# Substitutions in a nanobody designed against a GST N-terminal domain

The target is a GST N-terminal domain-containing protein from Oikopleura dioica.

Target sequence: MSRSKLLLYGSASSSAARRVRAVLIYKNIEFEEIMIDIAKGDAKYKALVNPMGMVPAVKFPQSDSVLFESLPIMELINELYREKPILPKDPYELARCRQITEIVNSGMFQKPSIFKV

Starting nanobody, numbered sequentially along the chain: QVQLVESGGGLVQAGGSLRLSCAASGSDVSDYNMGWYRQAPGKQRELVAAILTSGKLLYADSVKGRFTISRDNAKNTVYLQMNSLKPGDTAVYYCNLIKFGPYYTTWYWGQGTQVTVSS

Modelled complex:
């Protein structure tokens, strides 16, 4: 039986999609990439996969769900494919990783707890 | 619980017609984007046709003009009318219902119905 592969909906110019692709390659996970023209828009993609029209989105081989947003996607990859972990296991350090990632993803610096009250 | 049951597949000669049915339960077909996909051996599952909640229809280029998707709300059923069938249309056909959430999309699938087009 042909085993379904992880599907990555991506774009060559998306840094968020590039980060997910990098994690897949680092963990040696087999995947197929479907390119979406996010600048022009893709009506079929919006109607059938992600109504926000953004990438990345991932369909995991054993799931009937397509997950959006690079951070939840990378976290789920890290949980499902345990070799070569990309996140710390310590809950405190994990929270710090997520806090820093939130600041970077927003494109804005928020009141970092270390530098402000 | 969403359940989708396909029927109407079979063996047909090239040039012939088939009508596939997808009976749904656990959700009203008028409330969700629904579609037909197909998968031939060794190939990825591909979109054939979709009917959106707006009534807008989408078709793969390879089936435009030959296939028609429709919906009967009273029977809670989606149909695929397949005309002018070609051997390249041979595949397992799957009905699909799509629920969008804020963080993910869930695809519900039937078990599939085989369509075989002989020359």

Every structure and outcome here is a computer prediction rather than a laboratory measurement.

Mutant 1: I98L+Y103W+W107Y, all in CDR3. Ile98 touches the target's Leu48, and Tyr103 shares a backbone hydrogen bond with its Phe68. Trp107 hydrogen-bonds to the target's Leu48 and Asp64 backbones and rests against Val49, Lys59 and Val66. Predicted binding is essentially unchanged, so the starting design stays. The hydrogen bonds survive, and Trp103's new contact with target Glu69 may offset the smaller Tyr107 losing Val49 and Lys59.

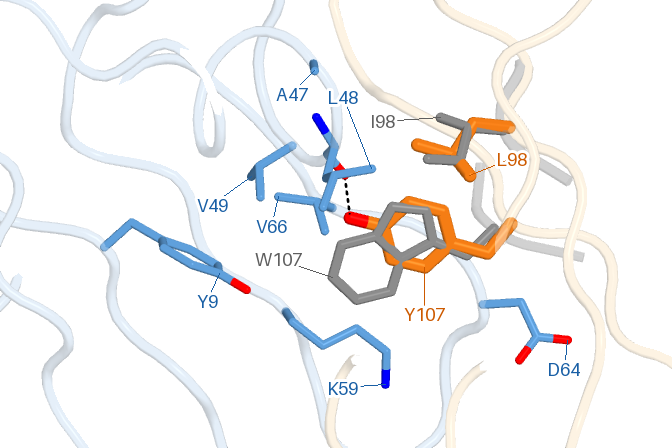
W107Y and I98L near target Leu48, Val49 and Val66, with old side chains gray, new ones orange and target residues blue. Throughout, dashed lines are the polar contacts of just the one model drawn; the description keeps to bonds found in a majority of the models.

Mutant 2: L58V+Y104I+W107V. Leu58 in CDR2 lies against the target's Lys44, Tyr104 against its Leu67, and Trp107 spans its Val49, Lys59 and Val66. Predicted affinity decreases sharply, and the model cannot place the binder reliably. All three side chains shrink, and valine may cover too little of the surface beneath Trp107.

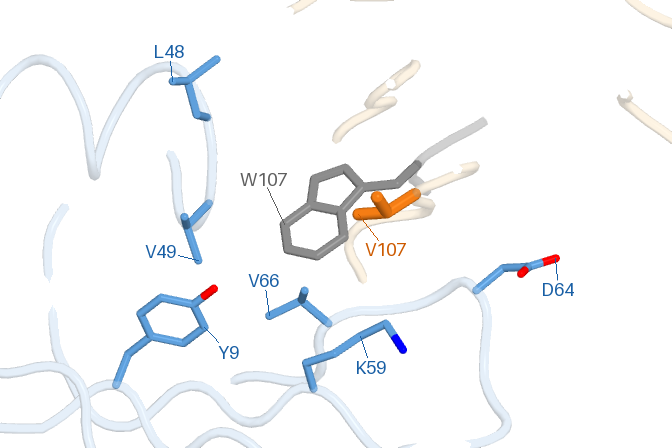
W107V with target Val49, Lys59 and Val66.

Mutant 3: I98V+Y104W+T106I. Ile98 and Tyr104 contact the target's Leu48 and Leu67, respectively, while Thr106 hydrogen-bonds to its Ser65. Predicted affinity holds steady. Val98 still reaches Leu48, now joined by the binder's Ala50, but Trp104 and Ile106 only graze the target. The Leu67 contact and the Ser65 bond therefore look dispensable.

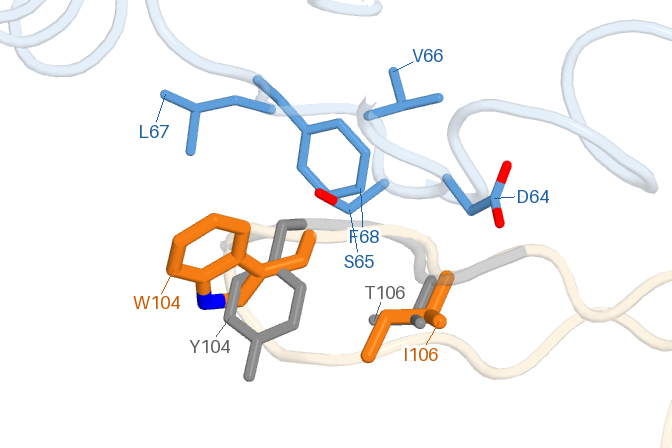
Y104W and T106I along target residues Asp64 to Phe68.

Mutant 4: L52Y+Y59S+Y104P. In CDR2, Leu52 touches the target's Ala47 and the Tyr59 backbone hydrogen-bonds to its Lys44, while Tyr104 meets its Leu67. The combination is expected to reduce affinity greatly, and no dependable complex emerges. Proline could distort the stretch of CDR3 that pairs with the target's strand, or tyrosine could crowd Ala47.

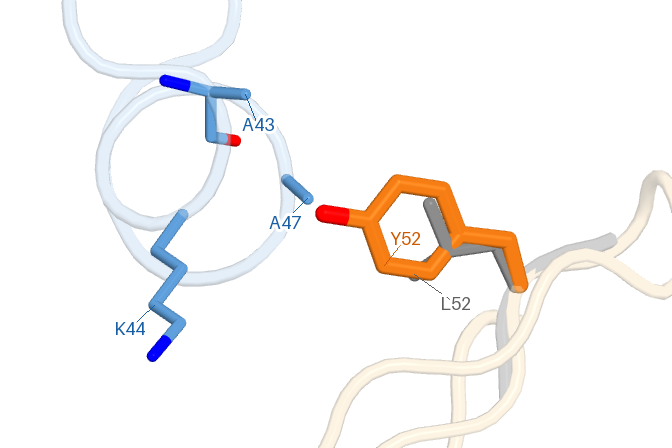
L52Y, laid onto the earlier design's pose, near target Lys44 and Ala47.

Mutant 5: F100M+T105N. Phe100 in CDR3 sits against the target's Ala47 and Pro51. Thr105 hydrogen-bonds to the target's Val49 and Val66 backbones and touches Val49 and Phe68. Predicted binding is much reduced, with the binding mode left uncertain. Losing either the flat aromatic ring or threonine's compact pairing of hydroxyl and methyl could be responsible.

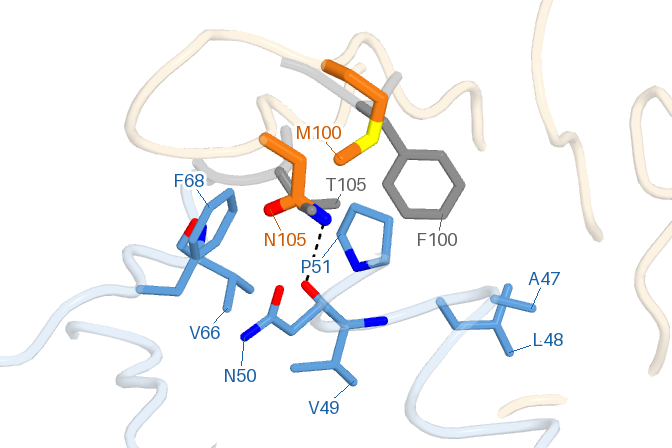
T105N and F100M near target Val49, Pro51 and Phe68.

Mutant 6: N33Q+L52F+Y104L. Asn33 in CDR1 hydrogen-bonds to the backbone of the target's Ala47, which Leu52 also touches, and Tyr104 contacts target Leu67. Predicted affinity falls steeply. There is no trustworthy structure to inspect, but two larger side chains beside Ala47 may be more than that spot can accommodate.

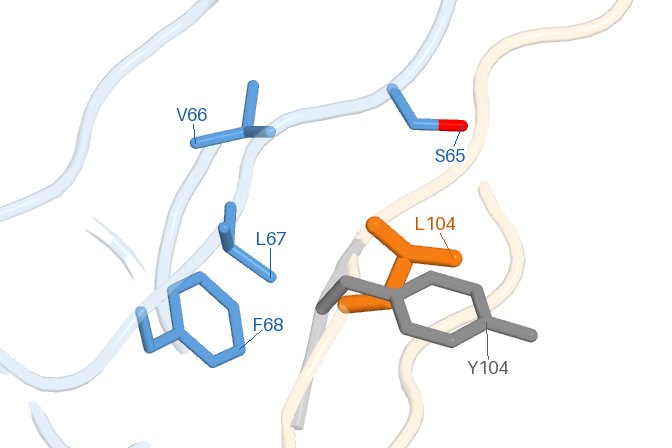
Y104L beside target Val66, Leu67 and Phe68.

Mutant 7: D28S+L57T+T106I. Asp28 in CDR1 and Leu57 in CDR2 make no lasting contact with the target, whereas Thr106 hydrogen-bonds to its Ser65. Predicted binding stays about the same. Ser28 and Thr57 remain out of contact, and Ile106 just brushes the target's Asp64 and Ser65, again suggesting that the bond matters little.

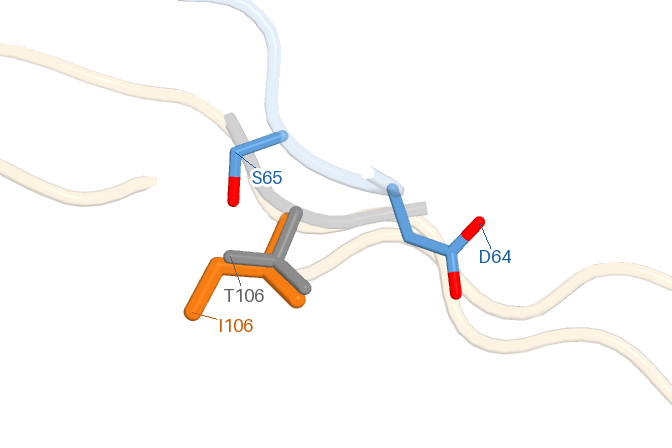
T106I next to target Asp64 and Ser65.

Mutant 8: N33D+P102N+T105P. Asn33 bonds to the target's Ala47 backbone, Pro102 skims its Phe68, and Thr105 bonds to its Val49 and Val66. Predicted affinity decreases, and the binder's placement becomes unreliable. Proline has neither threonine's hydroxyl nor a backbone NH, and aspartate cannot donate a hydrogen bond as asparagine does, so lost bonds are a plausible cause.

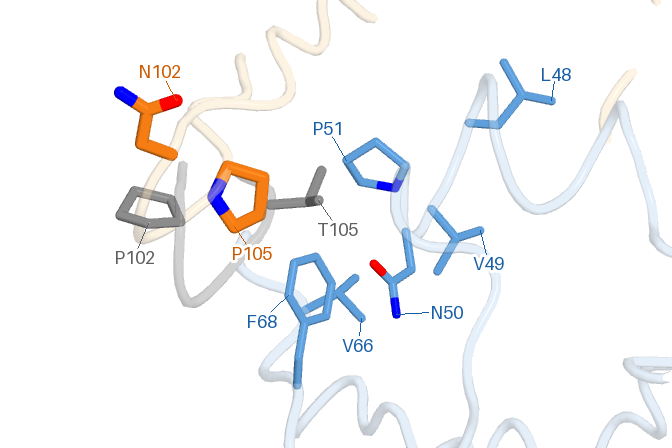
T105P and P102N, laid onto the earlier design's pose, near target Val49, Val66 and Phe68.

Mutant 9: L52I+F100V+Y104F. Leu52 contacts the target's Ala47, Phe100 its Ala47 and Pro51, and Tyr104 its Leu67. These substitutions are expected to reduce affinity substantially, and the model settles on no convincing arrangement. The first and last are conservative, so suspicion falls on valine being too short to replace the Phe100 ring.

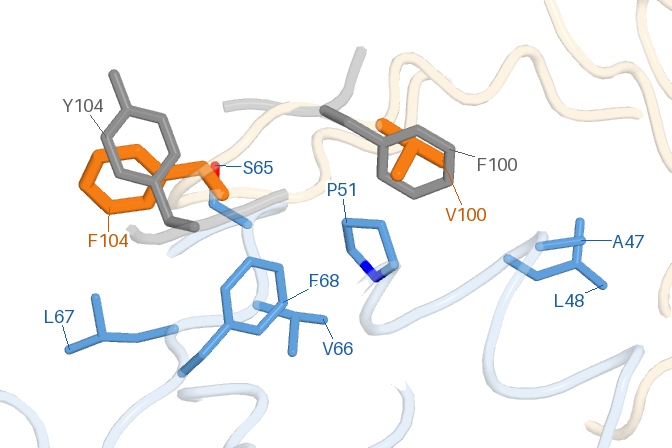
Y104F and F100V with target Ala47, Pro51 and Leu67.

Mutant 10: F100W+Y104S+T105R. Phe100 rests on the target's Ala47 and Pro51, Tyr104 on its Leu67, and Thr105 between its Val49 and Phe68. Predicted binding is greatly reduced, without a credible model of the complex. A long, charged arginine probably suits threonine's small niche poorly, though the other substitutions may contribute.

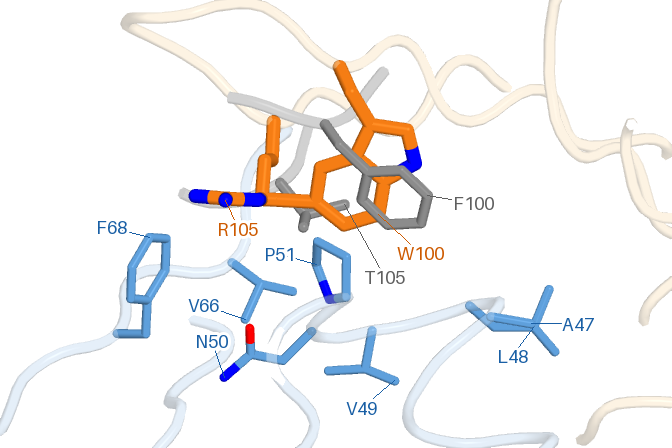
T105R and F100W near target Val49, Pro51 and Phe68.

Mutant 11: L52I+Y104F+T106R. The original residues touch the target's Ala47, Leu67 and Ser65, in that order. Predicted affinity is about level with the starting design's. Ile52 and Phe104 preserve their contacts, while Arg106 only grazes target Asp64 and Ser65. Because L52I and Y104F are tolerated here, F100V becomes the likelier cause of the drop in mutant 9.

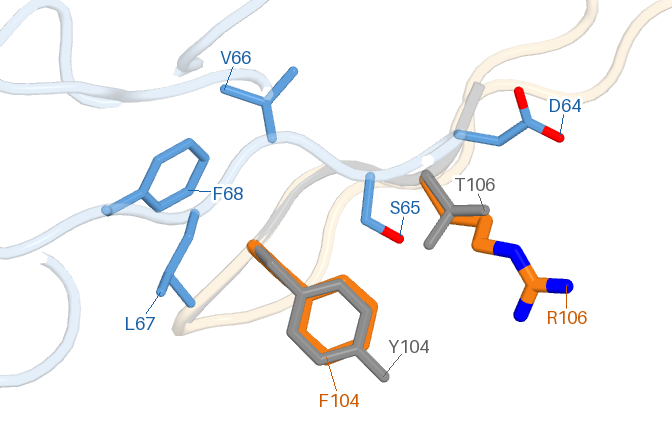
Y104F and T106R beside target Asp64, Ser65 and Leu67.

Mutant 12: L52S+Y104E. Leu52 lies against the target's Ala47 and Tyr104 against its Leu67. Predicted binding is reduced. Glu104 still touches Leu67, but Ser52 loses hold of the target. The binder's Tyr59, Phe100 and Trp107 also lose their links to Lys44, Ala47 and Val49, respectively. Removing a hydrophobic support may loosen the grip on this helix, although the new charge could also matter.

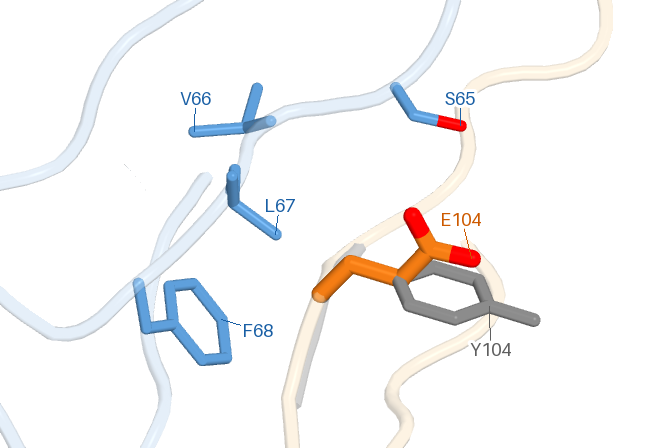
Y104E beside target Ser65, Leu67 and Phe68.

Mutant 13: F100Y+P102W+Y104L. Phe100 contacts the target's Ala47 and Pro51, Pro102 lightly touches its Phe68, and Tyr104 meets its Leu67. Predicted affinity decreases markedly, and the docking is too uncertain to interpret. Position 100 may not accept even an added hydroxyl, or losing proline may reshape the loop. Y104L, shared with mutant 6, cannot be excluded.

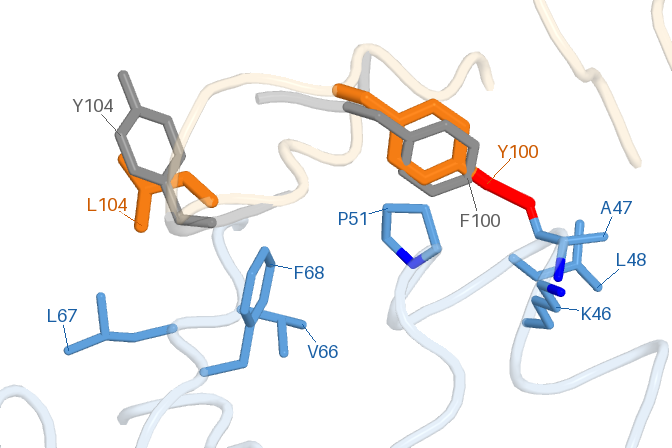
F100Y and Y104L with target Ala47, Pro51 and Leu67.

Mutant 14: Y103R+Y104V+T106R. Tyr103 pairs with the backbone of the target's Phe68, Tyr104 touches its Leu67, and Thr106 bonds to its Ser65. Predicted affinity increases, making this the best design so far, and all three substitutions carry forward. Arg103 keeps the backbone bond and forms a salt bridge with target Glu69. Val104 and Arg106 make only glancing contacts, and Trp107 slips off target Val49. The charge pair is a likely source of the gain, though it is not tested alone.

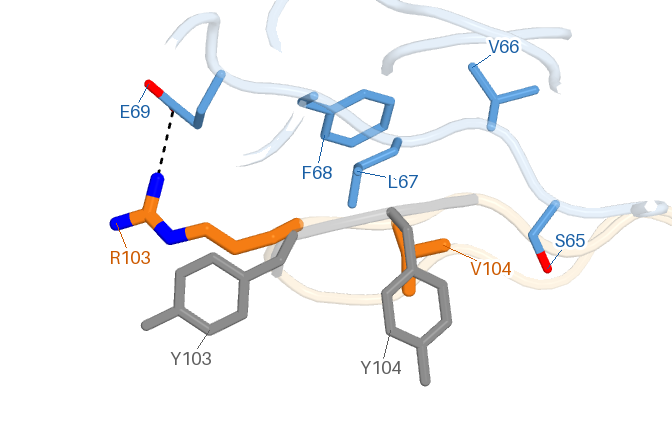
Y103R and Y104V near target Leu67, Phe68 and Glu69.

Mutant 15: F100L+V104T+T105V. Phe100 sits on the target's Pro51, Val104 skims its strand around Val66, and Thr105 bonds to its Val49 and Val66. Against mutant 14, predicted binding is far weaker, and the binder has no reliable placement. Valine matches threonine's shape but lacks its hydroxyl, and leucine lacks phenylalanine's ring, so either loss could explain this.

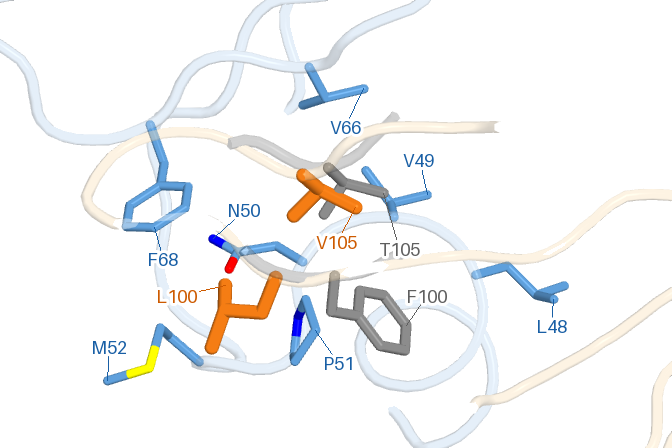
T105V and F100L near target Val49, Pro51 and Phe68.

Mutant 16: Y59T+I98V+F100W. The Tyr59 backbone bonds to the target's Lys44, Ile98 touches its Leu48, and Phe100 its Pro51. This set is expected to reduce affinity considerably relative to mutant 14, and the complex is poorly defined. I98V is tolerated in mutant 3, which points toward an ill-fitting tryptophan or the loss of Tyr59.

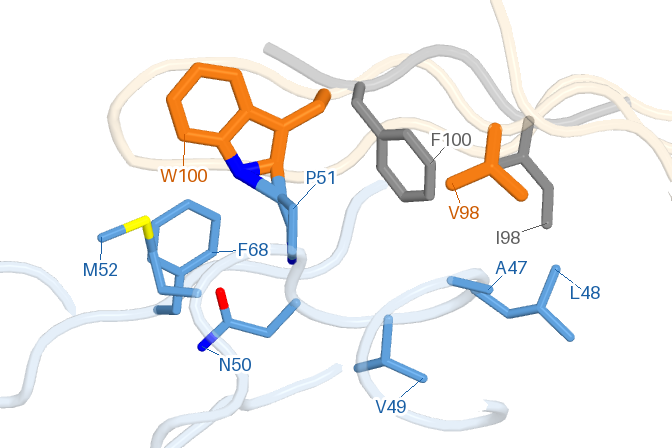
F100W and I98V near target Ala47, Leu48 and Pro51.

Mutant 17: N96M+I98P. Asn96, at the base of CDR3, has no stable target contact, while Ile98 touches the target's Leu48. Predicted binding is improved over mutant 14, and both substitutions join the best design so far. Met96 and Pro98 both contact Leu48, as do the binder's Tyr37 and Ala50. Leu58 gains target Ala43, while Thr105 stops packing against target Val49. The pair probably completes a hydrophobic pocket around Leu48, and proline may also stiffen the loop.

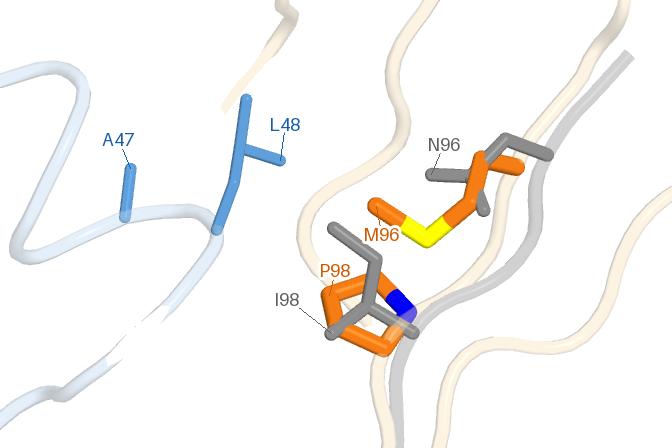
I98P and N96M with target Ala47 and Leu48.

Mutant 18: D28S+Y32H+G101H. Asp28 and Tyr32 in CDR1 have no persistent target contact, and Gly101 just brushes the target's Phe68. Predicted binding is comparable to that of mutant 17, which is retained. The new residues add no contacts, consistent with positions outside the core of the interface.

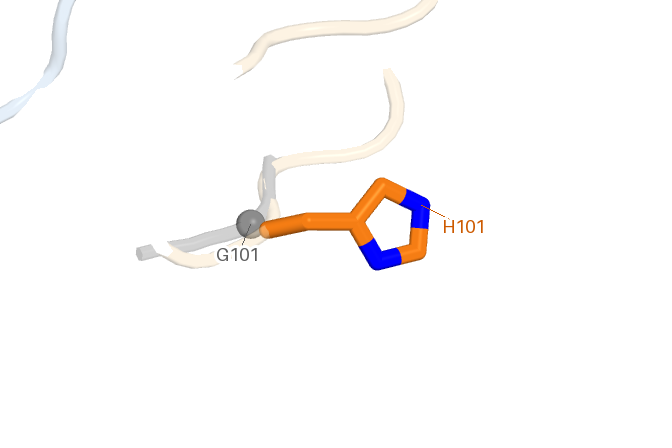
G101H, with no target residue close enough to be drawn.

The best design overall is mutant 17, carrying N96M+I98P+Y103R+Y104V+T106R. Its predicted binding is far better than the starting design's, although the modelled interface is only moderately confident.

Final sequence: QVQLVESGGGLVQAGGSLRLSCAASGSDVSDYNMGWYRQAPGKQRELVAAILTSGKLLYADSVKGRFTISRDNAKNTVYLQMNSLKPGDTAVYYCMLPKFGPRVTRWYWGQGTQVTVSS

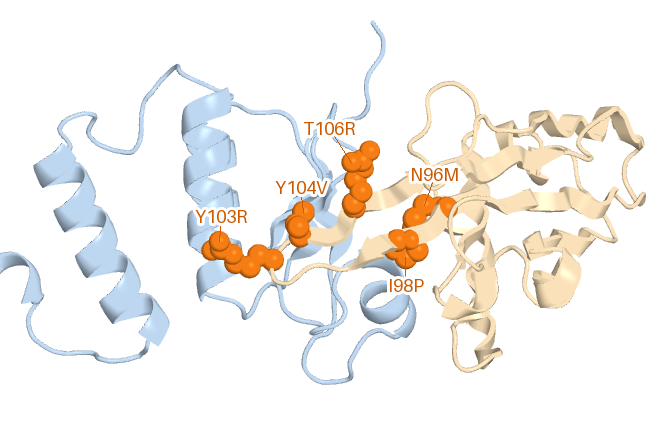
The final complex, with the target pale blue, the binder pale orange and the side chains that differ from the start as orange spheres.

The predictions favor a binder that wraps the target's Leu48 in hydrophobic side chains, here Tyr37, Leu47, Ala50, Met96, Pro98 and Phe100. Along the same target helix, they favor keeping Asn33 and an aliphatic residue at binder position 52 against Ala47, and Leu58 and Tyr59 against Lys44.

They also favor a CDR3 that pairs with the target's Asp64, Val66 and Phe68 through backbone bonds from positions 107, 105 and 103. That goes with a large aromatic at 107, threonine at 105 and arginine at 103 facing target Glu69, although the final model shows that last pair touching without a clear salt bridge. Binder positions 104 and 106 accept several kinds of side chain.

The main things to avoid are replacing the binder's Phe100 or Thr105, since every mutant that does so has lower predicted affinity. Proline within the paired strand, valine at 107, and serine or an aromatic at 52 also look unfavorable. These substitutions always come with others, so each warning remains an inference.